# Nanobody edits against a sugar transferase

Target, a sugar transferase: MDFLNLTNKLKKHYSYETIKKIRINKMVPSFKKQIEFKKLYGIPHEFWVDVRSNLINIPKRGRKRKDRE

Starting nanobody, numbered sequentially along the chain: EVQLQASGGGLVQAGGSLRLSCAASGRTSSIYIMAWFRQAPGKEREFVTAIFWSKGYTSYTDSVKGRFTISRDNAKNTVYLEMNSLKPEDTAVYYCATTTTDDAALIVFGPDKLYWGQGTQVTVSS

Structure prediction before any mutation:
């Protein structure tokens, strides 16, 4: 599952900031939410064990100003 | 400023194919992502597909995976949407959009922060 595909699905359920945490394994949807997402989107429970490793095509943010520190 | 011009819409029978184009002008060197959205009558505009300008990564909404292909032509600053195996459910006005920010999630979270092209009508008859 790619970065934008997941983000587009989750935008109806979580804030932008919460989705950022989910993508880097800093937050996991509750098991109740995982059941809902399996029904709605076909996302298996195993996906949430390591979201960062299961996402493909993750863009590096532009890197311009952050690369200059 | 970036200006976008979408074209290539039309009437096609179910199972048919169309190719949409989105030509960019203005400050095209700052484009980060080019995307296609669509809006059917009475529905909200929805994300269809996107391509990352630098890396060429693509994303598709589930309903179009395997049928639609996004691509770009670097020389023409143009993005294409090849639509195959078209269904009546694909009937919509198709819009191209872009962001110049480095936050890819804004394509789907922040439609008010995007540069939009004019729409092109796609009609798929049964």
């Amino acid at each position: 599952m790619d970065f934008l595909n997941l983000t587009n699905k989750l935008k109806k359920h979580y804030s932008y900031e919460t989705i950022k945490k989910i993508r880097i394994n800093k937050m996991v949807p509750s098991f109740k939410k995982q059941i809902e997402f399996k029904k709605l989107y076909g996302i298996p429970h195993e996906f949430w064990v390591d979201v960062r490793s299961n996402l493909i095509n993750i863009p590096k943010r532009g890197r311009k100003r952050k690369d200059r520190e | 400023e970036v200006q976008l011009q979408a074209s290539g819409g039309g009437l096609v029978q179910a199972g048919g194919s169309l190719r949409l184009s989105c030509a960019a002008s203005g400050r095209t060197s700052s484009i980060y992502i080019m995307a296609w959205f669509r809006q059917a009558p009475g529905k909200e505009r929805e994300f269809v597909t996107a391509i990352f300008w630098s890396k060429g990564y693509t994303s598709y909404t589930d309903s179009v995976k395997g049928r639609f292909t996004i691509s770009r032509d670097n020389a023409k600053n143009t993005v294409y949407l090849e639509m195959n195996s078209l269904k009546p459910e694909d009937t919509a006005v198709y819009y191209c959009a872009t962001t110049t920010t480095d936050d890819a999630a804004l394509i789907v979270f922040g439609p008010d922060k995007l540069y939009w092209g004019q729409g092109t009508q796609v009609t798929v008859s049964s």

Every structure and binding effect below was predicted by computation, not measured.

## Candidate 1: D to F at position 102, F to K at position 109

In the binder's CDR3, D102 lay against target G62, and F109 nestled among target T7, K11, S15, Y16 and I19. The prediction was that the pair greatly weakened binding. No reliable pose emerged. Lysine probably suited the partly hydrophobic site poorly, though neither edit was isolated.

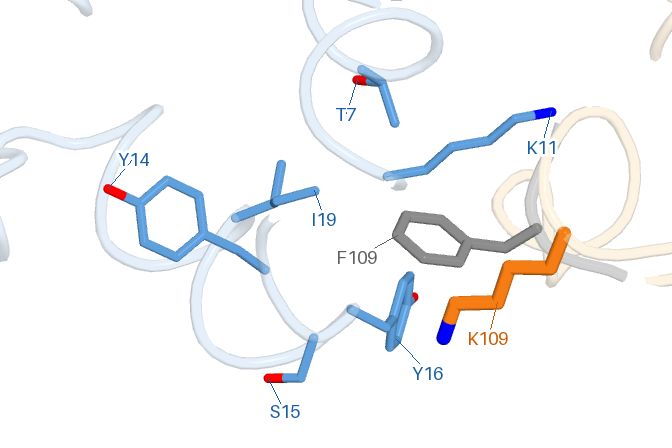
F to K at position 109, overlaid on the earlier pose, with the old side chain gray, the new one orange, and target residues including T7, Y16 and I19 blue. Each close-up shows one of several predicted models, with close polar atoms joined by dashes; a bond that most other predictions lack is treated as absent in the text.

## Candidate 2: D to N at position 102, A to G at position 104

Binder D102 met target G62, and its CDR3 neighbor A104 touched target F3 and P59. Relative to the starting design, still the current lead, predicted binding deteriorated sharply. The binder could not be placed confidently. Losing a charge, a methyl group or loop stiffness could each have contributed.

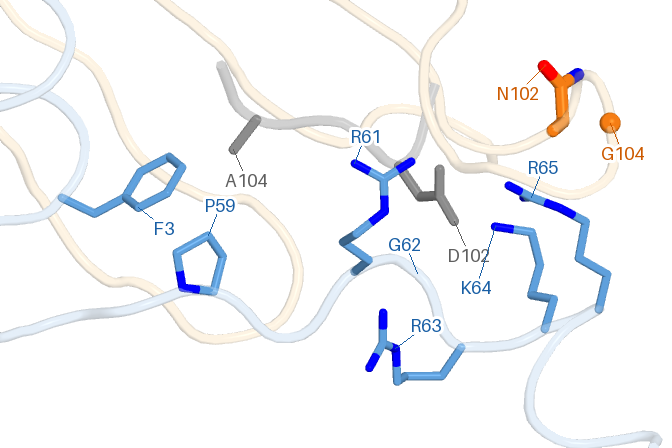
D to N at position 102 and A to G at position 104, overlaid on the earlier pose near target F3, P59 and G62.

## Candidate 3: S to Y at position 54, G to A at position 110

Neither binder S54 (CDR2) nor G110 (CDR3) had a stable target contact. Once both edits were in, predicted affinity was higher, and this became the current lead. Y54 only grazed target D67, and A110 made no lasting contact, so the contacts explained little. Alanine may have stiffened CDR3.

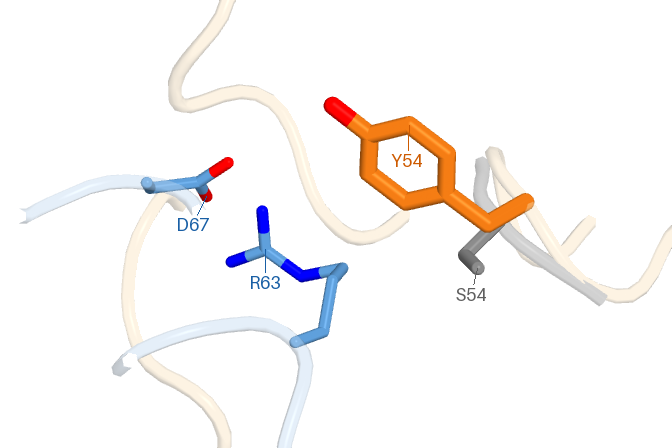
S to Y at position 54, with target R63 and D67.

## Candidate 4: Y to K at position 57, T to A at position 100, L to R at position 106

Binder Y57 (CDR2) rested on target N57. In CDR3, the T100 backbone hydrogen-bonded to target R63, and L106 brushed target Y16. Modelled engagement of the target waned severely. There was no dependable pose; the two added positive charges may have been repelled by this lysine- and arginine-rich target.

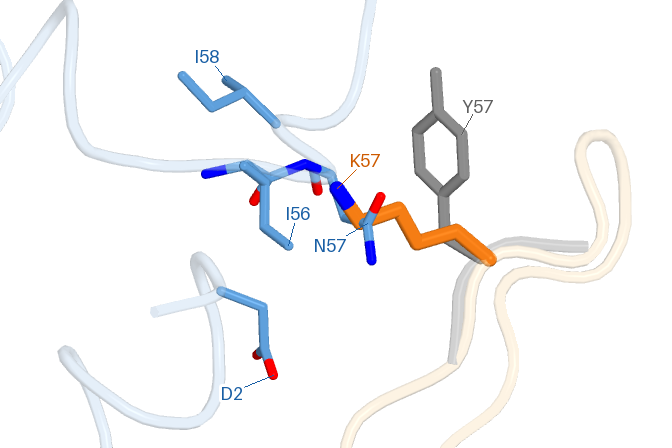
Y to K at position 57, overlaid on the earlier pose near target N57 and I58.

## Candidate 5: L to I at position 106

Binder L106 in CDR3 lightly touched target Y16. Given isoleucine, computed binding dropped. I106 held no steady contact, and binder D103 stopped packing against target Y16. Branching nearer the backbone may have disturbed the loop's fit.

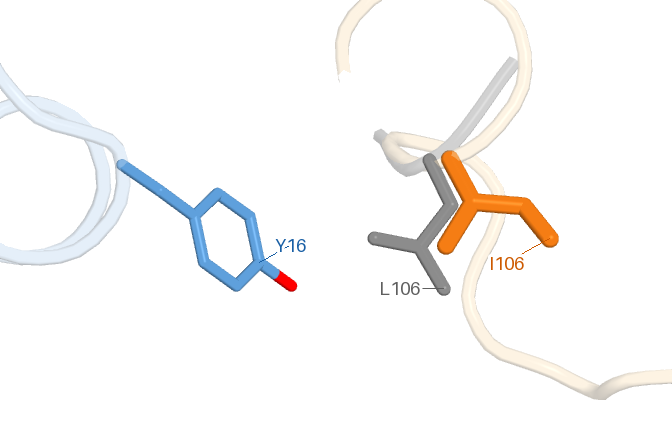
L to I at position 106, with target Y16.

## Candidate 6: S to R at position 30, S to N at position 59

Binder S30 (CDR1) skimmed target R63, while S59 (CDR2) hydrogen-bonded to target D2 and touched L4. In prediction, this set fell far short of the current lead.

R30 found no stable partner. N59 packed against target D2 and L4 and hydrogen-bonded to the target backbone at F3, L4 and N57. The pose shifted, bringing binder F52 and Y57 onto target I58 but separating binder F52 from target L4 and binder A104 from target P59. That rearrangement may have outweighed the new bonds.

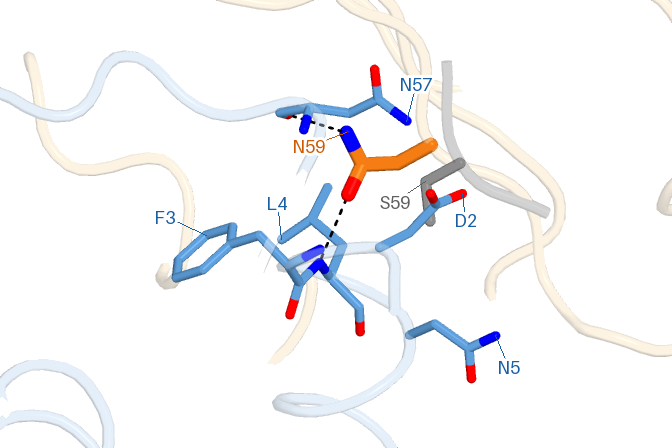
S to N at position 59, with target D2, F3, L4 and N57.

## Candidate 7: A to S at position 104, F to P at position 109

In CDR3, A104 touched target F3 and P59, and F109 occupied the site around target T7, Y16 and I19. These edits were expected to weaken binding greatly. No trustworthy pose resulted. As with lysine at 109, lost aromatic packing was a plausible cause, though proline's backbone constraint or serine's polarity could also have mattered.

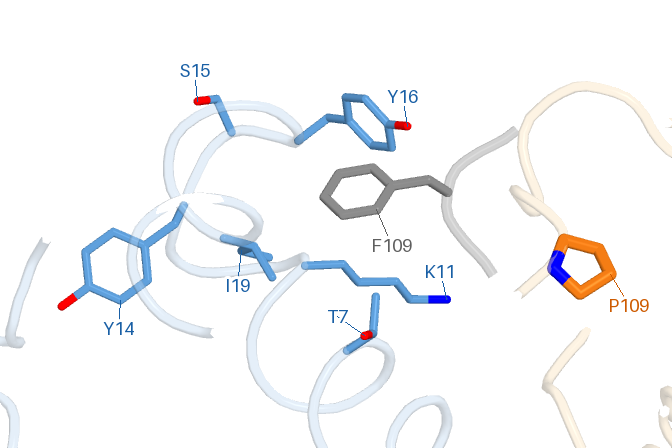
F to P at position 109, overlaid on the earlier pose near target T7, K11, Y16 and I19.

## Candidate 8: Y to S at position 54, T to D at position 101

Binder Y54 (CDR2) grazed target D67, and T101 (CDR3) had no regular contact. Against the current lead, modelled binding deteriorated. S54 lacked a steady partner, and D101 just reached target K64. This fitted a benefit from tyrosine in candidate 3, but neither comparison isolated it.

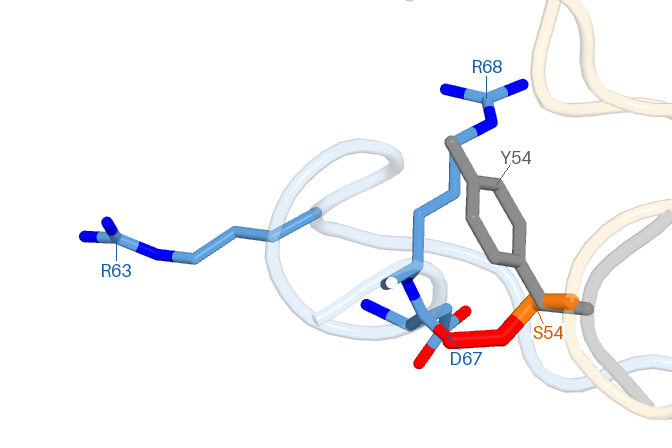
Y to S at position 54, with target R63, D67 and R68.

## Candidate 9: Y to E at position 32, D to T at position 102, V to T at position 108

Binder Y32 (CDR1) brushed target P59 and K60. In CDR3, D102 skimmed target K64, while V108 lay against target T7 and N8, its backbone hydrogen-bonded to target K11. With these edits in place, expected affinity was much lower. The pose was uncertain, so the cause stayed open; polar threonine may have packed against the helix less well than valine.

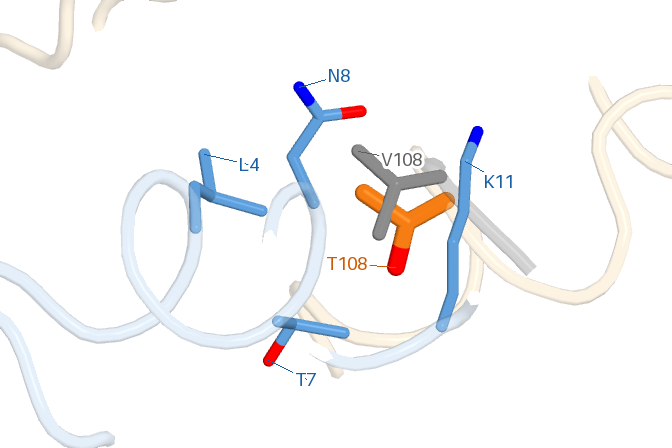
V to T at position 108, with target L4, T7, N8 and K11.

## Candidate 10: S to R at position 30, I to A at position 33, S to N at position 59

In CDR1, S30 grazed target R63 and I33 had no consistent contact. S59 in CDR2 met target D2 and L4. Predicted engagement intensified, making this the current lead.

N59 made the same contacts as in candidate 6, while R30 and A33 held none steadily. Binder Y32 and Y54 gained packing against target P59, and binder F47 moved from target N8 to L4. Only A33 distinguished the two candidates, so the smaller side chain perhaps let the loops accommodate N59 without shifting the pose.

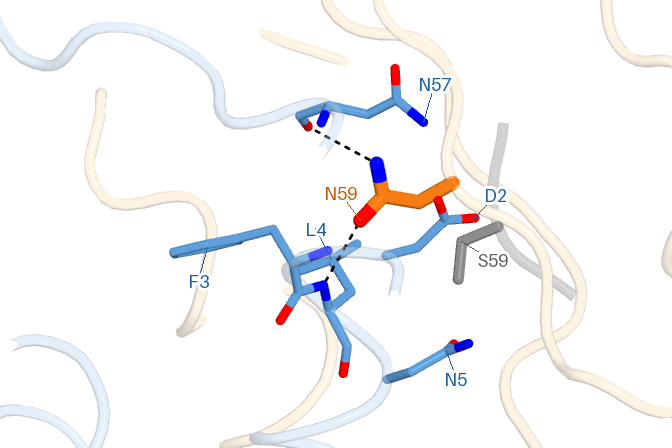
S to N at position 59, with target D2, F3, L4, N5 and N57.

## Candidate 11: F to R at position 52, N to S at position 59

In CDR2, F52 bridged target L4 and P59, and N59 bonded to the target backbone. Given both edits, computed binding dropped steeply. R52 kept target P59 and hydrogen-bonded to the target N57 backbone but left L4. S59 bonded to target D2 in place of the backbone, and the pose shifted. Losing the hydrophobic bridge, the amide's bonds or both probably loosened the fit.

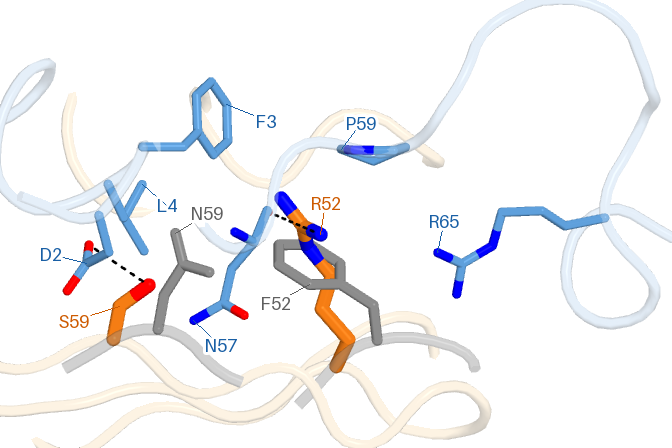
F to R at position 52 and N to S at position 59, with target D2, L4, N57 and P59.

## Candidate 12: W to I at position 53, A to Y at position 105

Binder W53 (CDR2) had no stable target contact, and A105 (CDR3) touched target F3. This pair underperformed the current lead by a wide predicted margin. I53 grazed target R68. Y105 reached target F3, T7, Y16 and K20 and hydrogen-bonded to R23, but binder Y54, D102 and L106 each lost packing. The bulky tyrosine may have displaced its neighbors, or tryptophan may have supported the binder's own loops.

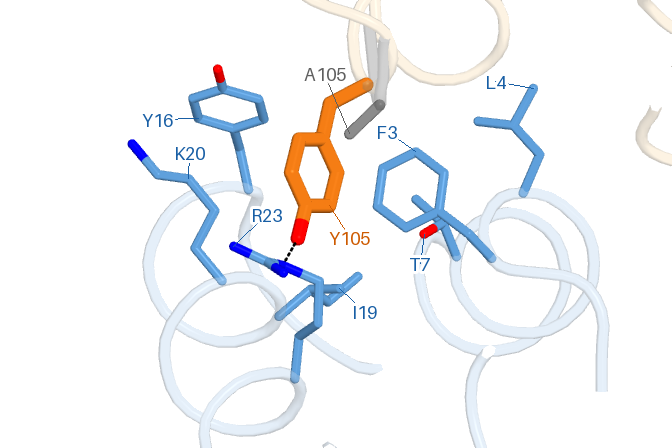
A to Y at position 105, with target F3, T7, Y16, K20 and R23.

## Candidate 13: L to F at position 106

Binder L106 in CDR3 now sat against target Y16. The prediction was that phenylalanine weakened binding. F106 made no lasting contact, although binder A105 picked up target Y16, and binder R30 approached the like-charged target R63. Together with the isoleucine result, this suggested that leucine's shape mattered beyond its hydrophobicity.

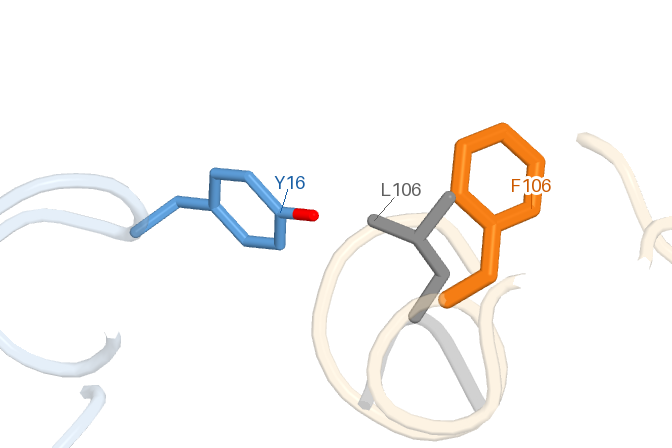
L to F at position 106, with target Y16.

## Candidate 14: Y to H at position 57

Binder Y57 in CDR2 lay against target N57 and I58. Relative to the current lead, predicted binding improved, and the edit was kept. H57 touched target I58 and P59, while binder Y32 and Y54 left that proline and binder T58 lost its backbone bond to target N57. The smaller ring may have fitted this loop better, though the contacts alone did not explain the gain.

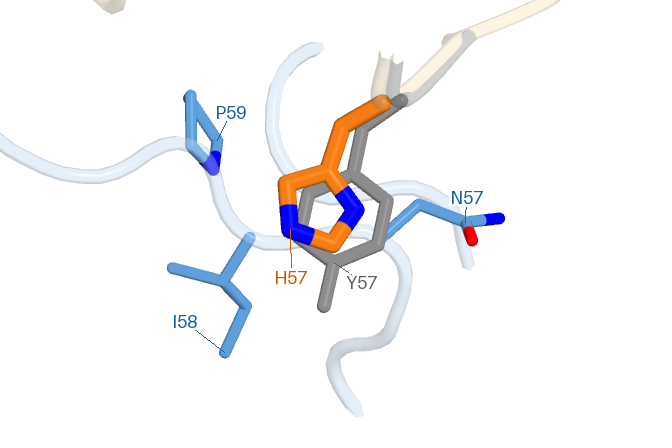
Y to H at position 57, with target N57, I58 and P59.

## Candidate 15: Y to E at position 54, D to V at position 103, L to M at position 106

Binder Y54 (CDR2) rested on target K60. In CDR3, D103 hydrogen-bonded to target Y16 and touched R61, and L106 also met target Y16. Once these edits were in, modelled affinity was far lower. No credible pose was found. Valine could not supply aspartate's hydrogen bond, one possible cause among the three changes.

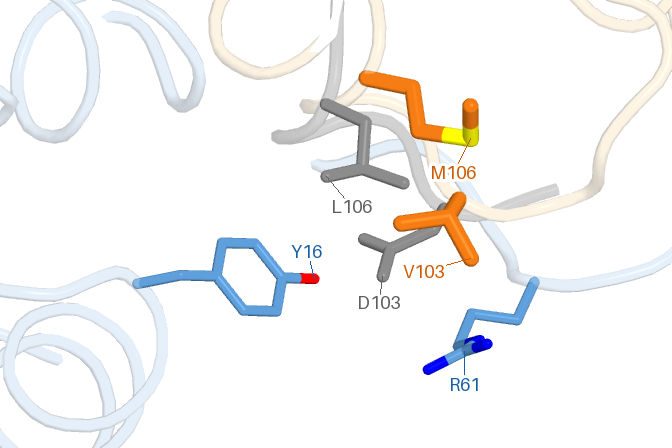
D to V at position 103 and L to M at position 106, overlaid on the earlier pose near target Y16 and R61.

## Candidate 16: I to E at position 31, Y to S at position 32, I to P at position 107

In CDR1, I31 lacked a steady contact and Y32 hydrogen-bonded to the target K60 backbone. I107 in CDR3 brushed target L4. Computed engagement waned drastically, and the placement was unreliable. Serine may have been too short to replace tyrosine, or proline may have distorted CDR3.

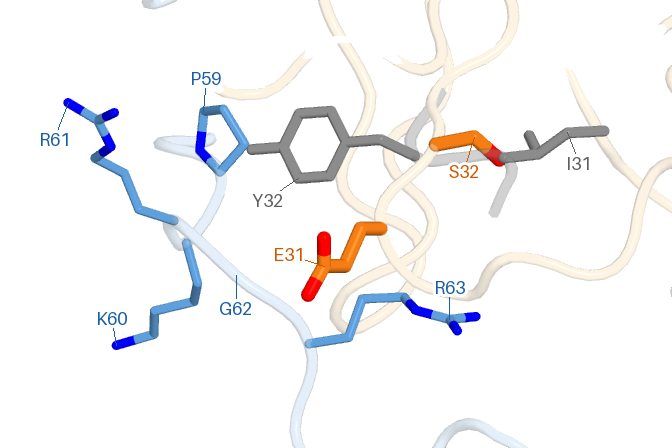
I to E at position 31 and Y to S at position 32, overlaid on the earlier pose near target P59, K60 and R61.

## The final design

The best design combined the edits of candidates 3, 10 and 14, carrying R30, A33, Y54, H57, N59 and A110. It was predicted to bind far better than the start, with a confidently modelled interface.

Final sequence: EVQLQASGGGLVQAGGSLRLSCAASGRTSRIYAMAWFRQAPGKEREFVTAIFWYKGHTNYTDSVKGRFTISRDNAKNTVYLEMNSLKPEDTAVYYCATTTTDDAALIVFAPDKLYWGQGTQVTVSS

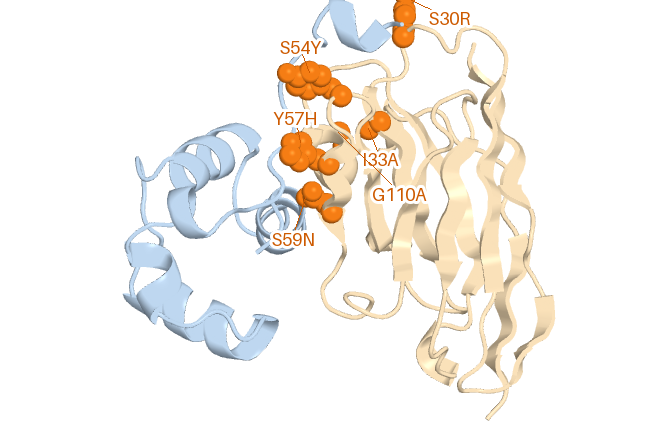
The final complex, with the target pale blue, the binder pale orange and side chains that differ from the start as orange spheres.

## What the predictions favored

In CDR2, the predictions favored rings along the target's L4 and I58 to K60 surface: binder F52, Y54 and the compact H57. An amide at binder 59 reached the target backbone, but was favored only alongside a small residue at 33.

In CDR3, they favored aromatic F109 and nonpolar V108 against the target's helices, small alanines at 104 and 105, and leucine specifically at 106 beside target Y16. Binder D103 hydrogen-bonded to that tyrosine, and binder D102 paired with target R61. Framework E44, D62 and K65, never edited, formed salt bridges with target K12, K9 and D2, respectively.

The predictions disfavored sets that removed CDR3's aspartates or F109, put positive charges at 52, 57, 106 or 109, or introduced proline into CDR3. Those edits came in groups, so individual blame remained uncertain. Extra contacts at one residue were a poor guide when packing elsewhere was lost.